# A helical minibinder for a HipA N-terminal subdomain

An isoleucine in one of the target's loops lay against both the first and second helices of the starting binder. The target was a HipA N-terminal subdomain 1 domain-containing protein from Pirellulaceae, possibly a single domain of it, and the binder was 80 residues long. All structures and binding changes here were computed, and none was observed experimentally.

Target: MLDKVLRYLRGVSSGRGTEGIDRSNDAEFVLVLGRLPMLILSRNPQGWTMRYTEAFKKQSRIAPLVPFPDVNKIYRSPELWPFFSVRIPSIARPEVQRTVREEHLDYDDVAAMLRRFGRKSIADPFELRPTAHSNELIGAS

Starting binder: SPPSEKEKKTIKKINRMLREYRKALKKLLKRKDFAKAQVYVDNLQNWEQAMDVLGVDNEKLKRRLKKSYRSVKKLVKENQ

That isoleucine, Ile122, began a target loop segment running to Phe126. The binder's second helix crossed this segment, reaching from target Pro82, Phe83 and Val86 at one end to target Leu33 and Arg61 at the other. Each step mutated the parent, meaning the best design up to that point.

## Step 1: methionine 17 to leucine

Predicted binding was unchanged by this first-helix mutation. Met17 had packed against target Ile122, whereas the shorter, branched leucine only grazed it, and binder Tyr40 lost contact with target Val86. Neither contact seemed essential, and the parent was kept.

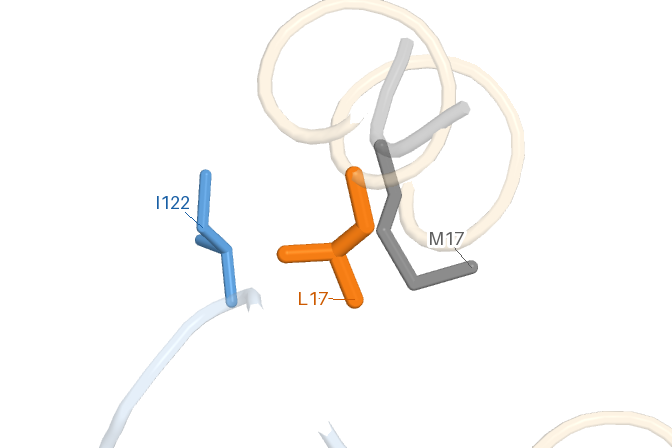
Methionine 17 to leucine beside target Ile122, with the old side chain gray, the new one orange and target residues blue. The close-ups each come from a single predicted structure, whose polar contacts are dashed; the description keeps to bonds found in a majority of the models.

## Step 2: valine 39 to tyrosine, asparagine 46 to valine, alanine 50 to leucine

Computed binding went down sharply, and these second-helix mutations were discarded. In the parent, Val39 touched target Pro82, Phe83 and Val86, Asn46 touched target Pro125 and Phe126, and Ala50 sat against target Leu33 and Pro125. The variant could not be placed reliably on the target. Larger side chains at 39 and 50 may have crowded the interface, but no single cause was isolated.

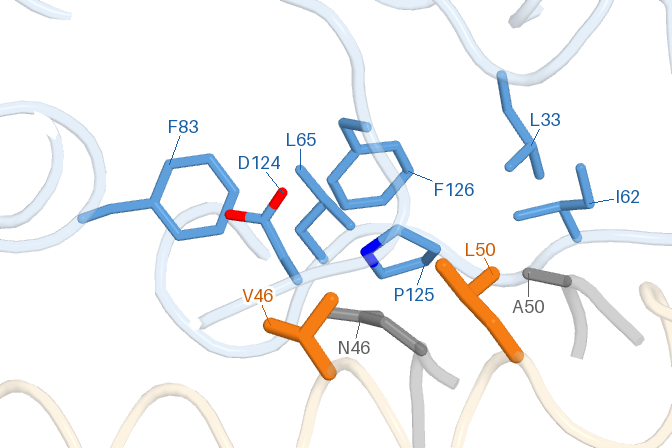
Asparagine 46 to valine and alanine 50 to leucine, with target residues including Leu33, Pro125 and Phe126.

## Step 3: aspartate 42 to leucine

This second-helix mutation left predicted affinity where it was. Both side chains rested on target Val66, so a hydrophobic partner for that valine apparently offered no advantage. Asp42 stayed.

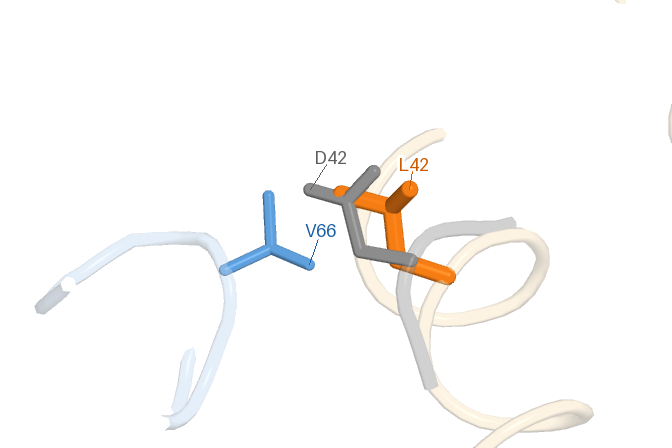
Aspartate 42 to leucine beside target Val66.

## Step 4: glutamate 20 to aspartate

Predicted binding held level with the shorter acid in the first helix, and the parent stood. Glu20 had leaned on target Ile122, which aspartate scarcely reached, and binder Tyr40 again left target Val86. The glutamate's packing probably contributed little.

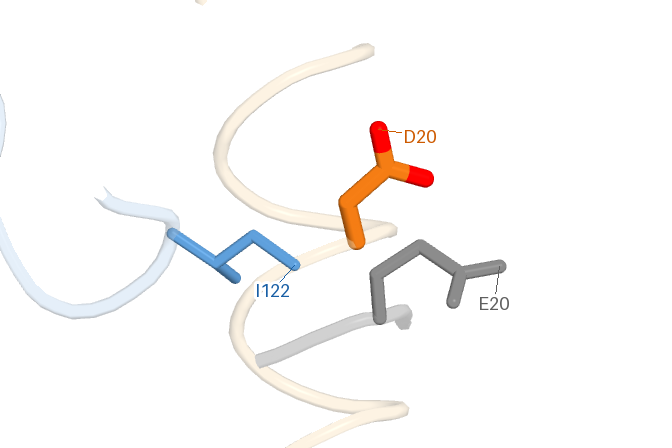
Glutamate 20 to aspartate beside target Ile122.

## Step 5: lysine 36 to threonine, asparagine 43 to lysine, valine 53 to glutamate

These second-helix mutations were predicted to weaken binding greatly and were dropped. Lys36 had contacted target Val86, while Asn43 had packed on target Phe83, Ala123 and Asp124 and hydrogen-bonded to the Ala123 backbone. Val53 had lain against target Leu33, Arg61 and Ile62. No dependable model of the complex emerged. Placing charges on largely nonpolar surfaces was a plausible cost, though unproven.

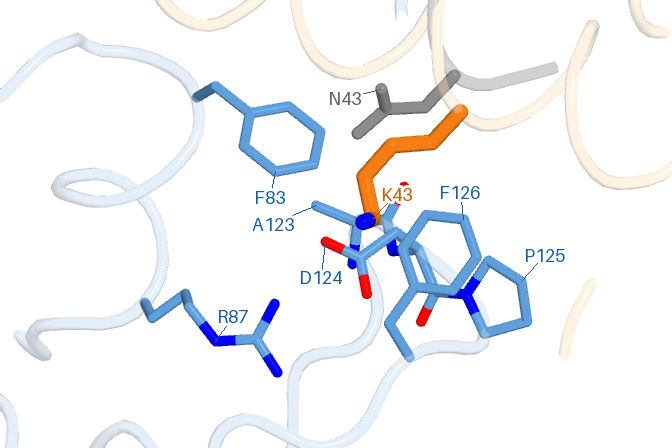
Asparagine 43 to lysine, laid onto the parent's pose, with target residues including Phe83, Ala123 and Asp124.

## Step 6: tyrosine 21 to asparagine

Predicted affinity rose, and this first-helix variant became the parent. The tyrosine had packed against target Ile122 and Ala123, which asparagine only brushed. Binder Trp47 gained a hydrogen bond to the Ala123 backbone, while binder Tyr40 and Asn43 lost contact with target Ile122 and Phe83, respectively. Removing the bulky ring may have let the loop settle against the tryptophan.

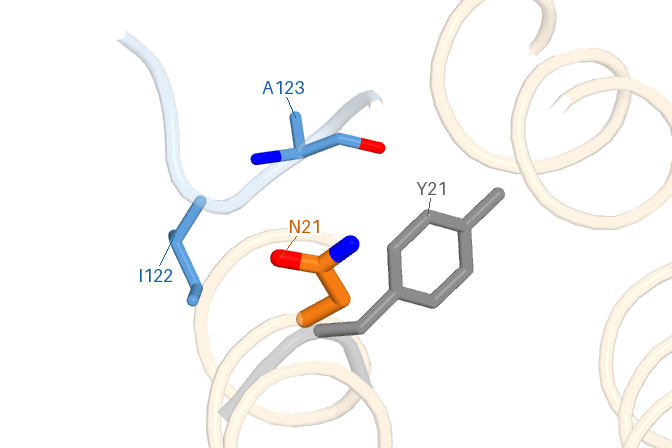
Tyrosine 21 to asparagine beside target Ile122 and Ala123.

## Step 7: leucine 29 to isoleucine

Computed binding went down, so Leu29 remained in the first helix. Neither side chain made lasting contact with the target. Binder Tyr40 lost its contact with target Val86, but that had been harmless in steps 1 and 4, leaving the decline unexplained.

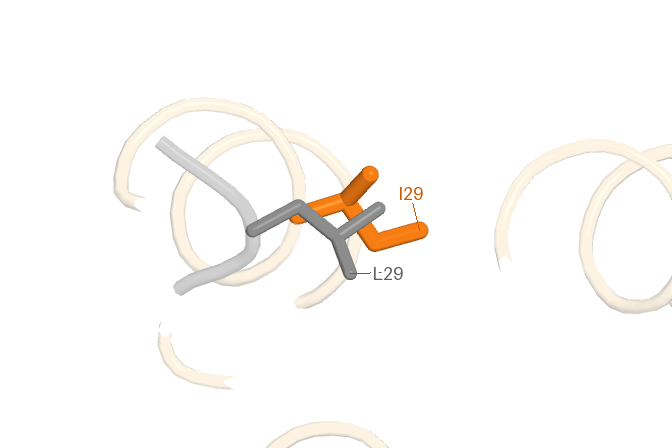
Leucine 29 to isoleucine, with the old binder laid onto the new pose and no target residue close enough to draw.

## Step 8: methionine 17 to asparagine, lysine 36 to histidine, asparagine 43 to leucine

Predicted binding was much reduced, and the parent was retained. Asn17 replaced methionine's packing on target Ile122 with hydrogen bonds to the Ile122 and Ala123 backbone. His36 kept the contact with target Val86, reached Pro82 and hydrogen-bonded to Ser85, and binder Lys13 bonded to the target Ser121 backbone.

Leu43 still packed on target Ala123 and Asp124 but could not make asparagine's hydrogen bond. The new polar contacts may not have repaid the cost of shedding water, though the mutations' effects could not be separated.

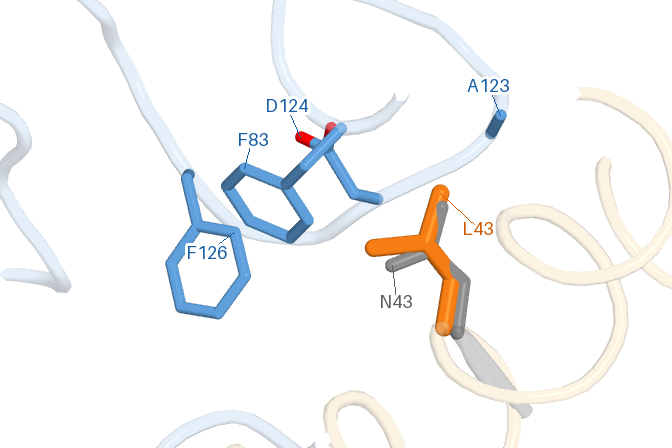
Asparagine 43 to leucine among target Phe83, Ala123, Asp124 and Phe126.

## Step 9: glutamate 20 to phenylalanine

Predicted binding was improved, making this the new parent. Glu20 by now hardly reached target Ile122, whereas phenylalanine packed against it, and binder Met17 gained contact with target Ala123. A large nonpolar ring probably covered the isoleucine better than either acid had. Binder Asn43 lost its hydrogen bond to Ala123, suggesting that this bond was dispensable.

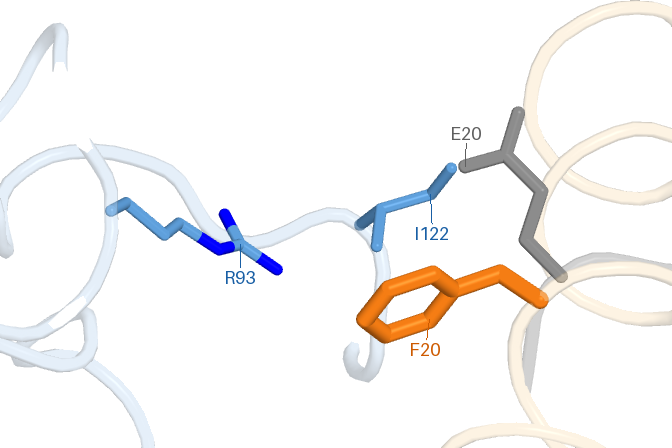
Glutamate 20 to phenylalanine with target Ile122 and Arg93.

## Step 10: glutamine 49 to alanine

Predicted affinity fell with this second-helix mutation, and Gln49 was kept. Its amide had hydrogen-bonded to the backbone of target Ala63, while alanine merely packed against target Ile62. That small nonpolar contact apparently could not replace the bond.

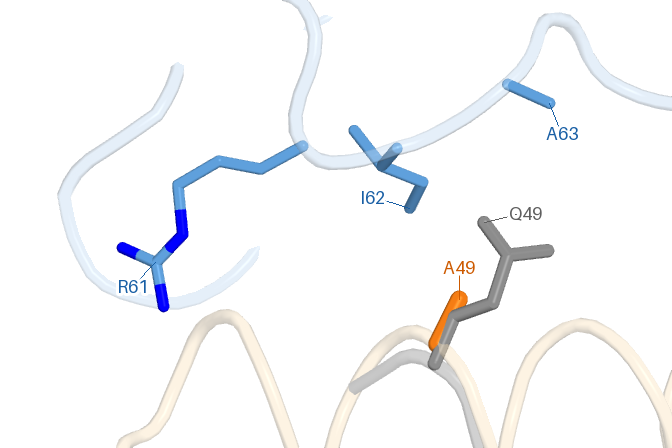
Glutamine 49 to alanine beside target Arg61, Ile62 and Ala63.

## Step 11: arginine 16 to tyrosine, methionine 17 to glycine, tryptophan 47 to glycine

Computed binding went down steeply, and none of these was carried forward. Tyr16 touched target Ile122 as arginine had, but Gly17 gave up nearly all of methionine's packing. Gly47 lost tryptophan's hydrogen bond and its spread across target Ala123, Asp124 and Pro125, and binder Asn46 also left Pro125. Binder Asn21 gained packing and a backbone hydrogen bond at target Ala123. Losing the indole was a likely cause, although glycines could also have destabilized both helices.

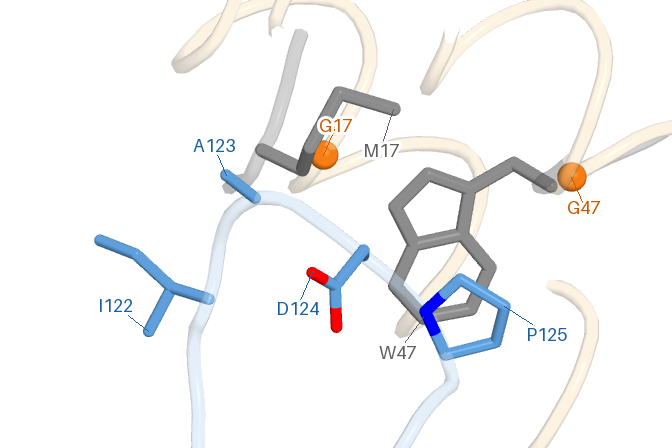
Tryptophan 47 to glycine and methionine 17 to glycine beside target Ile122 through Pro125.

## Step 12: glutamate 59 to lysine

Reversing this charge in the third helix made no difference to predicted binding. Neither residue had a steady contact with the target, and the parent was unaltered.

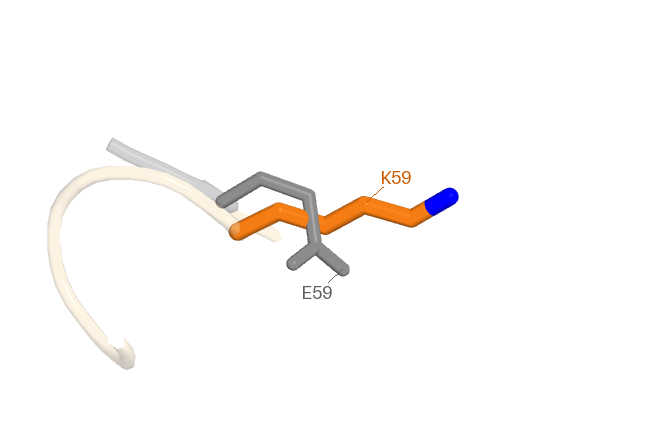
Glutamate 59 to lysine, with no target residue near enough to draw.

## Step 13: aspartate 42 to asparagine

Computed binding stayed about the same, so the aspartate remained. Asparagine rested on target Val66 just as the acid had. Together with step 3, this suggested that the position needed no charge.

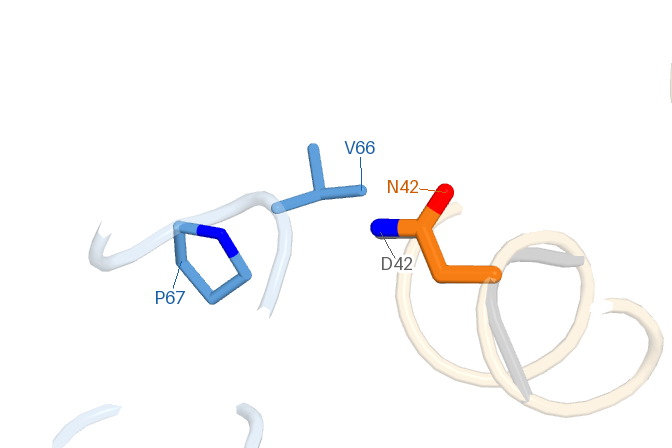
Aspartate 42 to asparagine beside target Val66 and Pro67.

## Step 14: methionine 17 to leucine, tyrosine 40 to phenylalanine, aspartate 52 to serine

Predicted affinity fell a long way, and the parent stayed. Leu17 only skimmed target Ile122, while Phe40 kept target Ala123 but traded Val86 for Ile122. Ser52, in the second helix, hydrogen-bonded to target Arg61 where aspartate had by then formed a salt bridge.

Elsewhere, binder Lys13 approached the like-charged target Lys120 and binder Arg16 left Ile122, despite new contacts from binder Asn21 and Asn43. The poorer electrostatics may have mattered, but no mutation could be singled out.

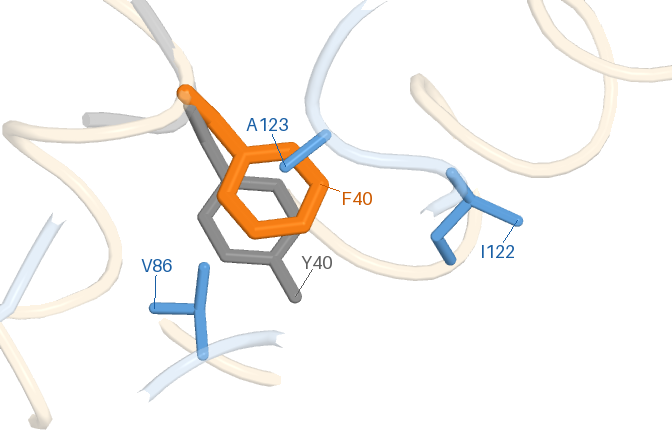
Tyrosine 40 to phenylalanine among target Val86, Ile122 and Ala123.

## Step 15: aspartate 52 to tyrosine

This mutation was predicted to weaken binding and was not kept. Tyrosine packed against target Arg61 and retained a backbone hydrogen bond to it, but the salt bridge was gone. Binder Asn43 regained its bond to target Ala123, apparently without compensating. The arginine seemed to prefer a negative partner.

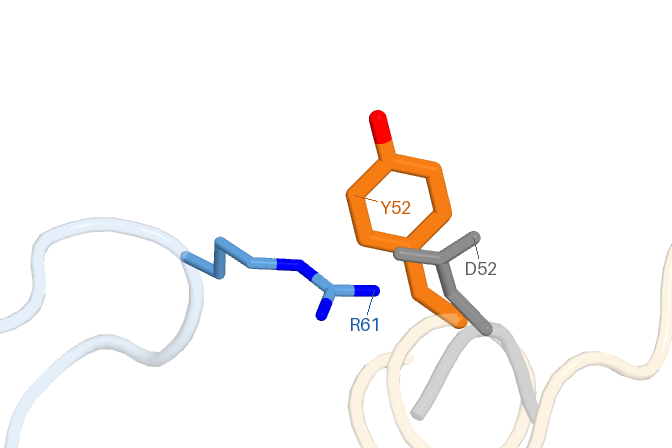
Aspartate 52 to tyrosine beside target Arg61.

## Step 16: methionine 17 to alanine, leucine 18 to isoleucine, leucine 29 to isoleucine

Computed binding went up, and these first-helix mutations were all adopted. Ala17 only grazed target Ile122 and Ala123, where methionine had packed, and positions 18 and 29 stayed clear of the target. Binder Phe20 and Asn21 now packed on Ala123, with Asn21 hydrogen-bonding to its backbone, while binder Val39 lost target Val86.

The smaller residue at 17 may have let its neighbors approach the loop. The credit belonged to the set, however, especially as Ile29 alone had reduced predicted binding in an earlier parent.

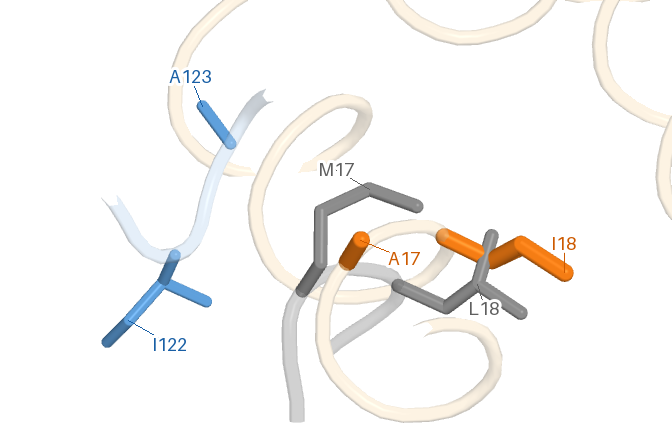
Methionine 17 to alanine and leucine 18 to isoleucine, with target Ile122 and Ala123.

## The resulting design

Step 16 gave the best design, with a confidently modelled interface and predicted binding far above the starting level. It differed from the start by Ala17, Ile18, Phe20, Asn21 and Ile29, all in the first helix.

Final binder: SPPSEKEKKTIKKINRAIRFNRKALKKLIKRKDFAKAQVYVDNLQNWEQAMDVLGVDNEKLKRRLKKSYRSVKKLVKENQ

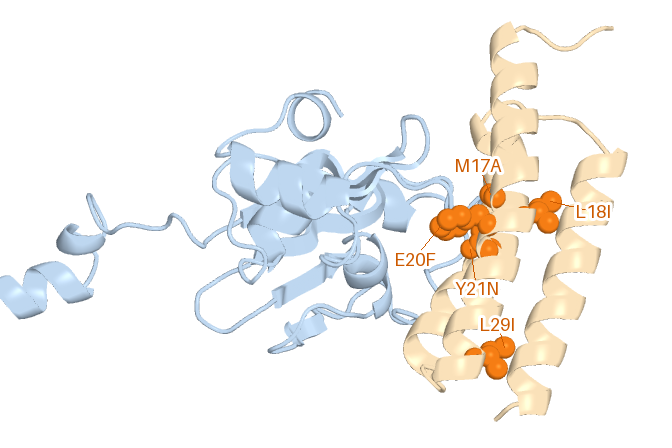
The final complex, with the target pale blue, the binder pale orange and side chains that differ from the start as orange spheres.

## What the predictions favor

At the target's Ile122 and Ala123, the predictions favored an aromatic ring at binder position 20 and a small amide at 21, with Trp47 lying across Ala123 to Pro125 and bonding to the loop backbone. Alanine was accommodated at 17. Further along, they favored Gln49 for the target Ala63 backbone and an acid at 52 for target Arg61.

Binder Val39 and Tyr40 covered the target patch from Pro82 to Val86, Asn43 and Asn46 lined the loop, and Ala50, Val53 and Leu54 covered target Leu33. These were never varied alone, so keeping them was the cautious choice. Positions 42 and 59 tolerated every substitution tried.

The predictions argued against tyrosine at 21, trimming Gln49 and removing the charge at 52. Less certainly, since the evidence came from combined mutations, they disfavored bulk at 39 and 50, charges at 43 and 53, and glycines at 17 and 47.